Side-chain substitutions in a minibinder designed against a Leucobacter FHA domain-containing protein

The target was an FHA domain-containing protein from Leucobacter, possibly represented here by just one of its domains.

Target sequence: MVVPRRGTWGLELPDGEVLELLGDDVVLGRKPEPQEGATTLQIVDPTRTMSKTHARLRRRGEDWTIEDLRSTNGVALVDEGGETIPLEAGREYEAVEQLIIGTLPVRLRRIS

Starting minibinder sequence: SNVLEEFIIFLRQLESPEVRAEVERLIEELIRLKREGASRIELRRVMYKIIAIVYENDPEKVSVVSKLLARLLFRDNQ

In silico complex, binder last:
């Protein structure tokens, strides 16, 4: 049964696959290391630019923040105007719908 | 390598002439910056623009362009 106030969120990959974000604190990468208090999300990245432990998504209500965990190839936000905003590693940013993780673009979406 | 030839093939597959022209311009800028020894951060800024435009206008082709960009810029990110 779906609780009305909290949606389930996911990351939509370019092929249309949606990977569910489990919990409110998620560490993602191609082979992410567990972090205290976070779940992990392994992403198969055919571009091979994703770090093992790449980025961290944290939920606050209906919003998310994202942090580049000092990845080799970085993280960017893409705003509504199509402008790309590279993240400084270790700094939390308010996430937007369109994100680029290394070279892999994803969409942060409510899935229920 | 033949990555440049693959970019030419990729560009011809983009449906919008306006998108094709803009992506081509950005790829040319990226190649020039790499030849000039631009930093990884500078190269990433142009790379992100290319990815964002392709994903917005022709998302099925973004995996191809992302792989080509990775080959051009990073060799292998292991």
């Amino acid at each position: 049964m779906v609780v009305p106030r909290r949606g389930t969120w996911g990351l939509e990959l370019p092929d249309g696959e949606v990977l569910e974000l489990l919990g409110d604190d998620v560490v993602l990468g191609r082979k992410p290391e567990p972090q205290e208090g976070a779940t992990t999300l392994q992403i198969v990245d055919p571009t091979r630019t994703m770090s093992k432990t790449h980025a961290r998504l944290r939920r606050r209500g209906e919003d998310w923040t994202i942090e580049d965990l000092r990845s080799t190839n970085g993280v960017a936000l893409v705003d509504e105007g199509g402008e790309t905003i590279p993240l400084e590693a270790g700094r939390e940013y308010e996430a937007v719908e369109q994100l680029i993780i290394g070279t892999l673009p994803v969409r942060l979406r409510r899935i229920s | 390598s033949n990555v440049l030839e693959e970019f030419i093939i990729f560009l011809r597959q983009l449906e919008s002439p306006e998108v094709r022209a803009e992506v081509e311009r950005l790829i040319e800028e990226l190649i020039r910056l790499k030849r000039e020894g631009a930093s990884r951060i500078e190269l990433r800024r142009v790379m992100y623009k290319i990815i964002a435009i392709v994903y917005e206008n022709d998302p099925e082709k973004v995996s191809v362009v992302s792989k080509l960009l990775a080959r051009l810029l990073f060799r292998d990110n292991q």

All structures and effects described here were computed by a predictive model rather than measured, and real binding may differ.

The first mutant of the starting design was I51M/P59Y. Binder Ile51, in helix 3, had packed against target Ile100, Thr103 and Pro105, while Pro59 in helix 4 only grazed target Pro14. The pair was strongly disfavored by the calculation. No reliable binding arrangement emerged. Flexible methionine may have fitted the largely nonpolar patch less well than branched isoleucine, or replacing proline may have disturbed helix 4, but the two effects could not be separated.

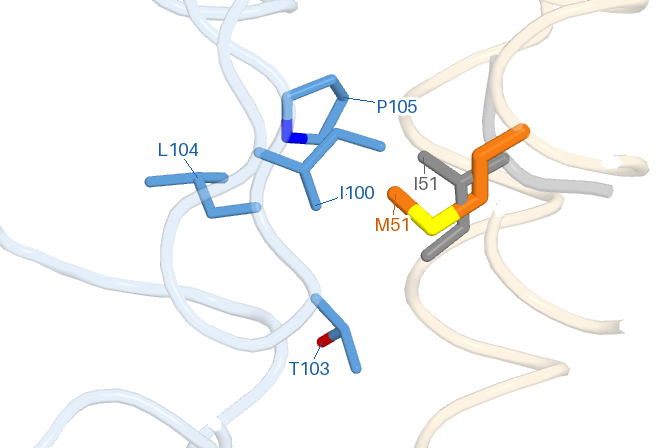
The I51M substitution beside target Ile100, Thr103, Leu104 and Pro105, with the old side chain in gray, the new one in orange and target residues in blue. Only one of the repeated predictions is pictured each time, with dashes for its possible hydrogen bonds; only those that persist from model to model count as bonds in the text.

Q78N shortened the binder's last residue, a loop glutamine that had brushed target Arg30 and Arg48. Predicted binding was essentially unchanged, and the starting design remained the current lead. Asn78 kept a faint contact with Arg48, and binder Arg40 gained a hydrogen bond to the backbone of target Thr72. The chain end probably contributed little with either amide.

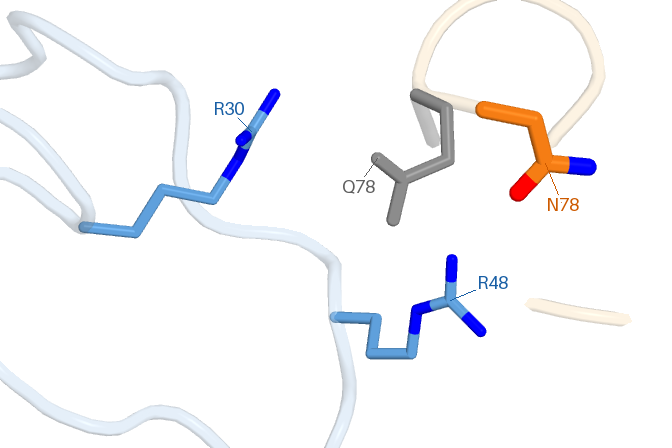
Q78N, shown with target Arg30 and Arg48.

R44Y/Y55L altered two positions in helix 3. Binder Arg44 had hydrogen-bonded to the backbone of target Thr72 and Asn73 and rested against Asn73, while Tyr55 lay on target Pro14, Pro105 and Arg107. The modelled interface deteriorated severely. The binder could no longer be placed with confidence. Tyrosine lacks arginine's flexible reach and leucine lacks a flat ring to lay against prolines, so either loss could have been responsible.

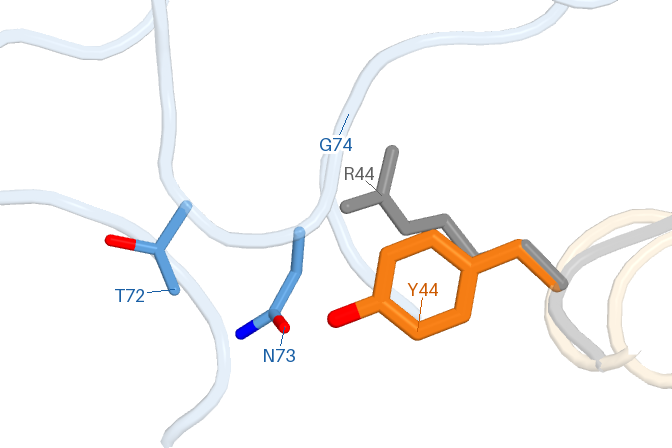
R44Y near target Thr72, Asn73 and Gly74, with the mutant superimposed on the earlier design's pose.

In R45L/Y48E, both substitutions again fell in helix 3. Binder Arg45 had touched target Pro86, and Tyr48 had covered Ala76, Thr84, Pro86 and Ile100 while hydrogen-bonding to the backbone of Asn73. Predicted binding was greatly reduced, and the model found no dependable pose. Putting a charged glutamate on a mostly nonpolar surface was the likelier cause, although it was not tested alone.

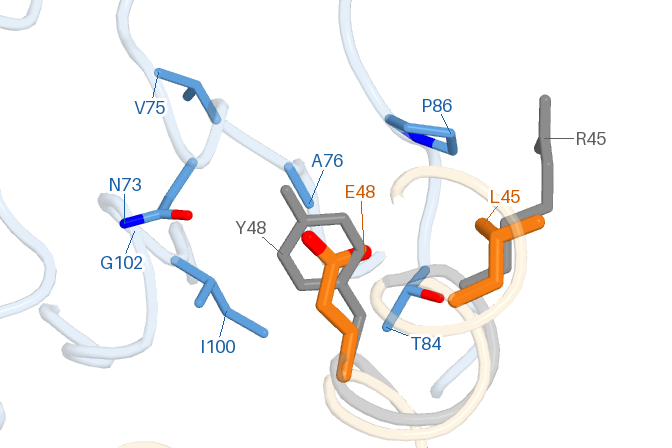
Y48E and R45L with target Asn73, Val75, Ala76, Thr84, Pro86, Ile100 and Gly102.

R44H changed only the binder arginine that had bonded to the backbone of target Thr72 and Asn73. The calculation disfavored this mutant. His44 still leaned on Asn73 but no longer hydrogen-bonded to the loop. Histidine is shorter and usually uncharged, and was probably less able to reach the backbone carbonyls there.

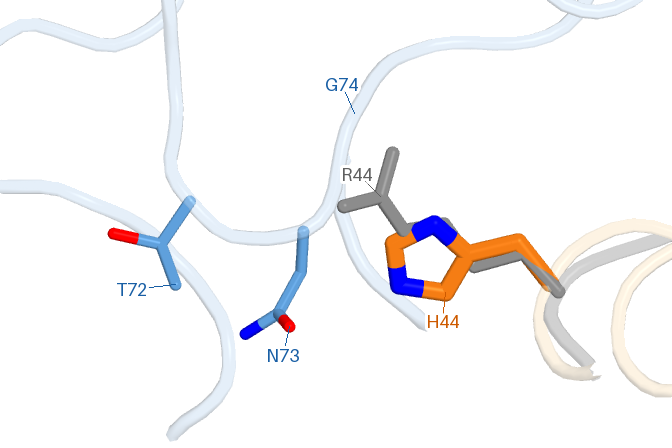
R44H next to target Thr72, Asn73 and Gly74.

N77M replaced an asparagine in the binder's terminal loop that had contacted target Thr49 and Thr72 and hydrogen-bonded to the backbone of Thr49. The modelled interface was about as good as before, and the substitution was not kept. Met77 made no lasting contact with the target, which suggested that the asparagine's interactions had been worth little, as is common in a mobile tail.

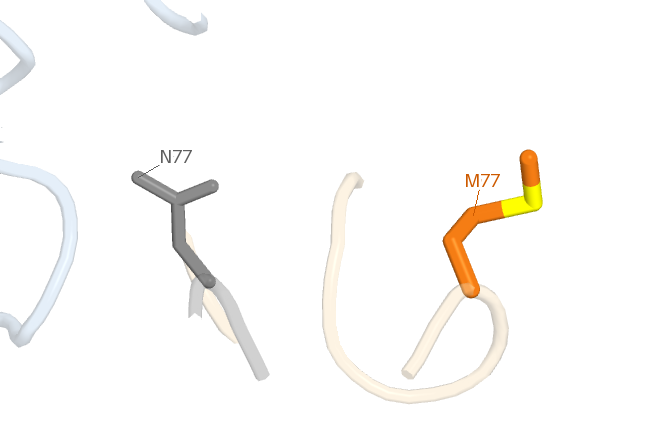
N77M with the old binder superimposed on the new pose, and no target residue near enough to draw.

N77R exchanged the same asparagine, with its contacts to target Thr49 and Thr72, for a long cationic side chain. This left predicted binding much as it was, and the current lead stood. Arg77 only skimmed Thr72, while binder Arg40 picked up a hydrogen bond to that residue's backbone. Position 77 thus appeared indifferent to amide, nonpolar and charged side chains.

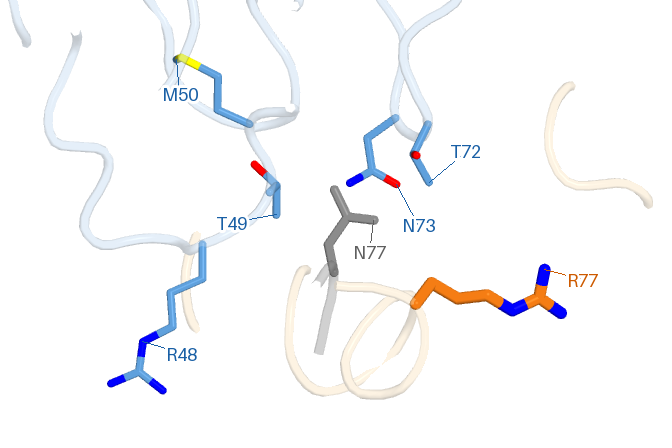
N77R among target Arg48, Thr49, Met50, Thr72 and Asn73.

K67M/R75K modified helix 4, where binder Lys67 had lain against target Pro46 and Thr47 and Arg75 had made no persistent contact. The mutant was favored by the calculation and became the current lead. Met67 packed against Thr47, and Lys75 lightly touched target Asn73. Methionine may have supplied a lysine-like chain without the cost of partly burying a charge, but neither substitution could be credited individually.

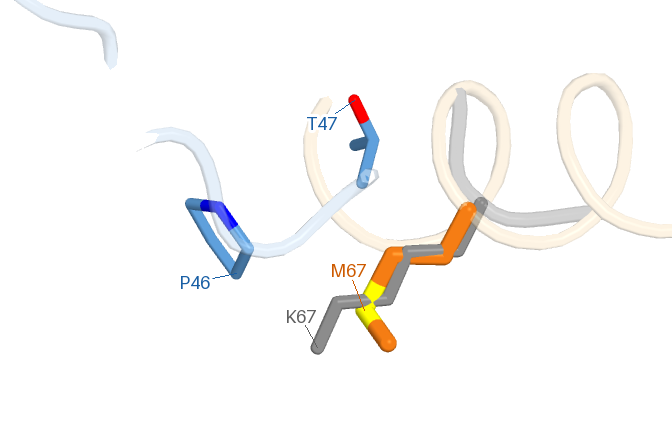
K67M against target Pro46 and Thr47.

On this new background, S66A removed a hydroxyl from helix 4. Binder Ser66 had sat against target Thr103 and hydrogen-bonded to its backbone. Predicted binding improved, and S66A was carried forward. Ala66 still touched Thr103, although the hydrogen bond was gone and binder Ala70 lost its contact with target Thr47. The contacts did not explain the gain. Alanine's greater preference for helices, and the ease of burying a methyl group, may have outweighed the lost bond.

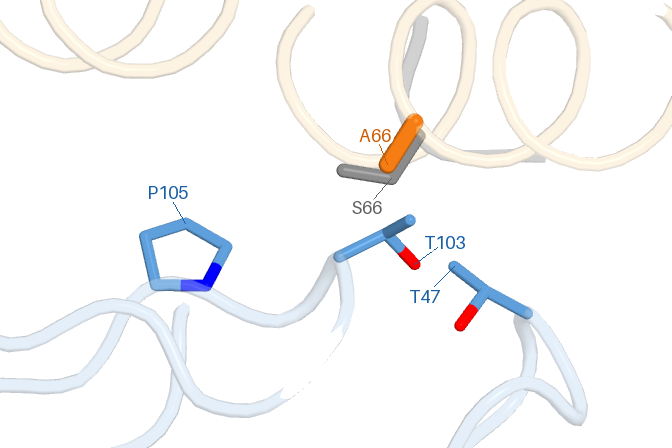
S66A with target Thr47, Thr103 and Pro105.

M47F/Y55M added one aromatic ring to helix 3 and removed another. Binder Met47 had packed on target Thr103, and Tyr55 on the patch around target Pro14 and Pro105. The calculation strongly disfavored the combination. It yielded no trustworthy complex. A rigid phenylalanine may have crowded Thr103, and methionine may have been a poor substitute for the broad face of tyrosine.

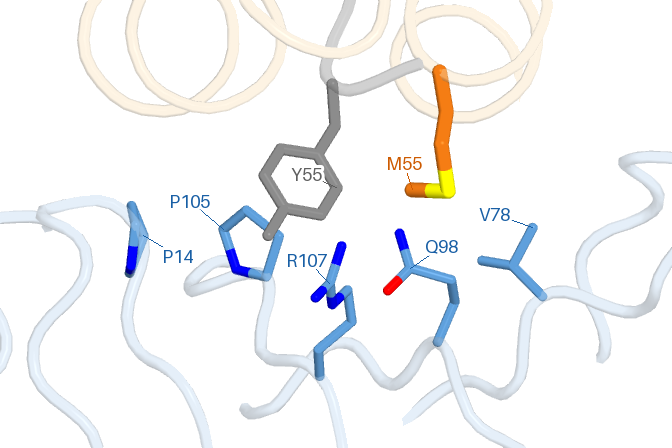
Y55M with target Pro14, Val78, Gln98, Pro105 and Arg107.

The mutant R44A/M67G/K75E spanned helices 3 and 4. In the current lead, binder Arg44 had bonded to the backbone of target Thr72 and touched Asn73, Met67 had rested on target Thr47, and Lys75 had no stable partner. A large drop in predicted binding followed. The binder adopted a different pose, with Ala44 against target Pro14 and Asp15, Gly67 loosely near Val78, Thr84, Gln98 and Ile100, and Glu75 making no regular contact. Truncating the side chains at 44 and 67 plausibly removed support for the original orientation, and glycine may also have weakened helix 4.

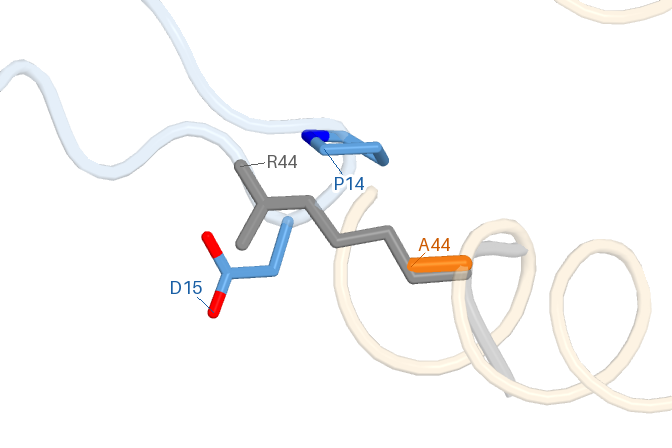
R44A near target Pro14 and Asp15, with the old binder superimposed on the new pose.

V65T exchanged a methyl group for a hydroxyl at a binder position in helix 4 that had no sustained contact with the target. The modelled interface deteriorated sharply. Thr65 did not engage the target either, so the contacts offered no explanation. If Val65 faced the binder's own core, a polar group there could have unsettled the packing that positioned the binding helices.

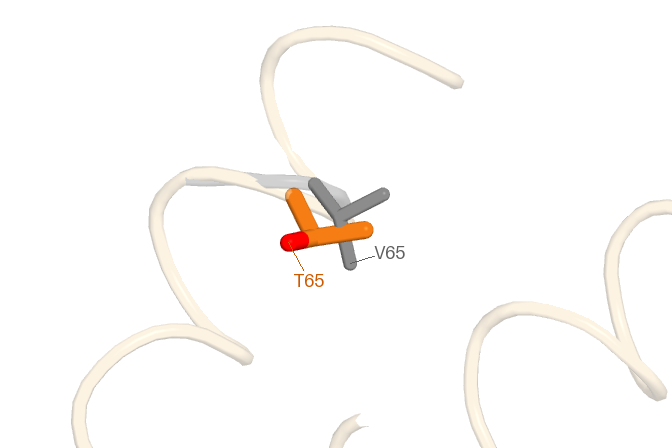
V65T, with no target residue close enough to appear.

V54L/V65T combined that substitution with one at binder Val54 in helix 3, which likewise had no regular contact with the target. Predicted binding was far below that of the current lead, and the binder's placement was uncertain. The larger leucine did not compensate for Thr65, and because V65T had been so damaging alone, little could be inferred about V54L.

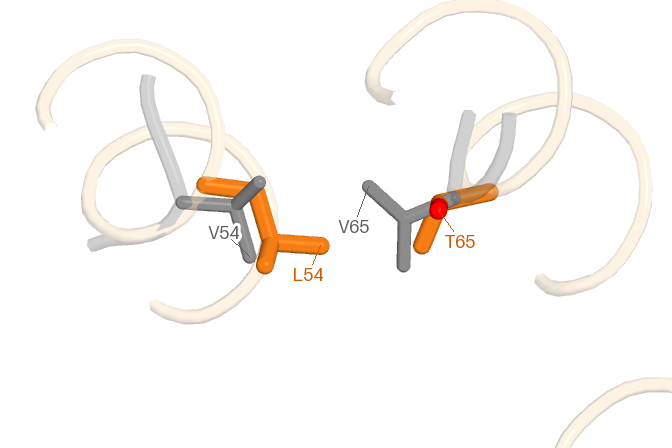
V54L and V65T, with no target residue within drawing range.

N57H/V62I/L72F introduced larger side chains at three binder positions. Val62 in helix 4 had packed against target Pro14 and Pro105, whereas Asn57 in helix 3 and Leu72 in helix 4 had no consistent target contacts. The modelled interface improved, and this mutant took over as the current lead. Ile62 met the same prolines, while His57 and Phe72 stayed off the interface. Binder Arg44 lost its hydrogen bond to target Thr72, so that bond was apparently dispensable here. Isoleucine may have filled the space beside the prolines better, but effects within the binder from the other two substitutions were equally possible.

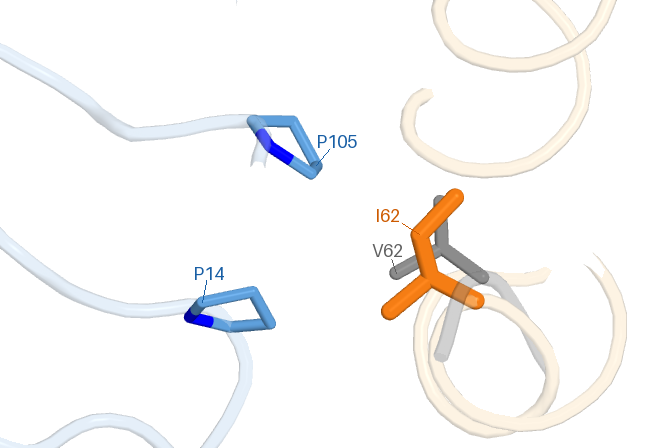
V62I beside target Pro14 and Pro105.

L4E/R45K changed binder Leu4 in helix 1, which had not engaged the target, and Arg45, which by then only brushed target Thr84 and Pro86. The calculation showed no clear preference, and neither substitution was retained. Glu4 remained clear of the target and Lys45 made the same glancing contacts, consistent with a peripheral site that accepted either basic residue.

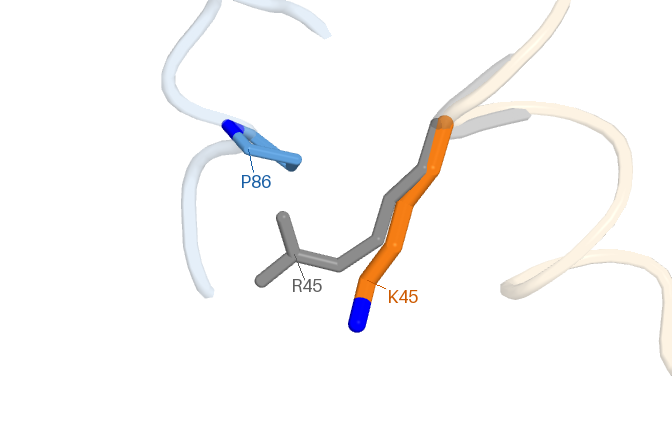
R45K near target Pro86.

R12S/Y55M paired a substitution at binder Arg12 in helix 1, which had no steady partner on the target, with one at Tyr55, then lying across target Pro14, Gln98, Pro105 and Arg107. Predicted binding fell steeply. Met55 touched Gln98 and Pro105 and formed a backbone hydrogen bond with Arg107, but lost Pro14. Binder Tyr48 lost its hydrogen bonds to the backbone of target Asn73 and Val75, and new bonds from binder Arg40 and Arg44 to the Thr72 backbone did not compensate. Removing the ring probably shifted the seating of helix 3, though a role for R12S could not be excluded.

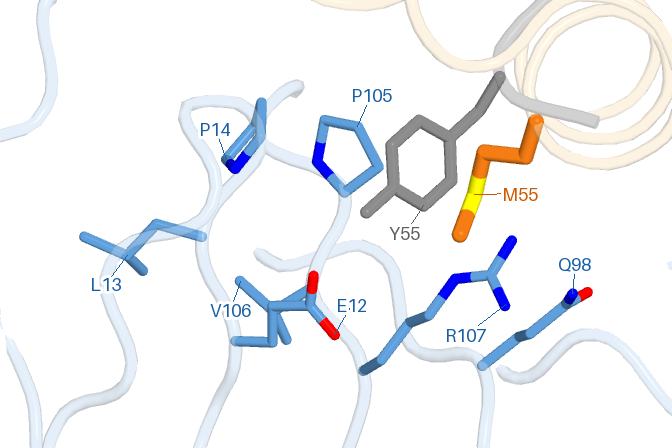
Y55M with target Glu12, Leu13, Pro14, Gln98, Pro105, Val106 and Arg107.

The best design overall was therefore N57H/V62I/S66A/K67M/L72F/R75K. Its interface was modelled with confidence, and its predicted binding was far better than that of the starting design.

Final minibinder sequence: SNVLEEFIIFLRQLESPEVRAEVERLIEELIRLKREGASRIELRRVMYKIIAIVYEHDPEKISVVAMLLARFLFKDNQ

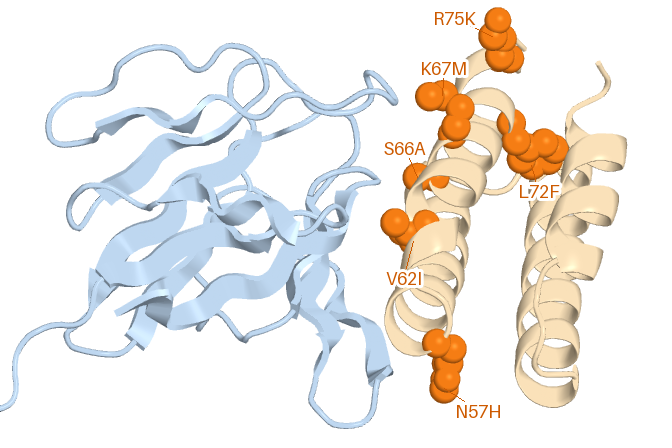
The whole final complex, with the target in pale blue, the binder in pale orange and side chains that differ from the start as orange spheres.

Taken together, the predictions favored a largely nonpolar face on binder helices 3 and 4. Tyr48 covered target Ala76, Thr84, Pro86 and Ile100 while bonding to the backbone of Asn73 and Val75, and Tyr55 spanned Pro14, Gln98, Pro105 and Arg107. Around these rings, binder Ile51 met target Ile100, Thr103 and Pro105, Met47 met Thr103, and Ala52 met Val78. Every mutant that replaced Met47, Tyr48, Ile51 or Tyr55 was strongly disfavored, although each carried a second substitution. At binder position 44, beside target Asn73, the long arginine was preferred to histidine.

In helix 4, the calculation favored alanine over serine at position 66. It also favored designs with isoleucine at 62 against target Pro14 and Pro105 and methionine at 67 against Pro46 and Thr47, though neither was tested alone, and binder Phe74 added packing on target Thr49 and Asn73. Positions 45, 77 and 78 tolerated some variation without predicted benefit. The changes to avoid, on these predictions, were loss of either tyrosine ring, shortening of Arg44, and a polar threonine in place of Val65, even though that residue had no steady contact with the target.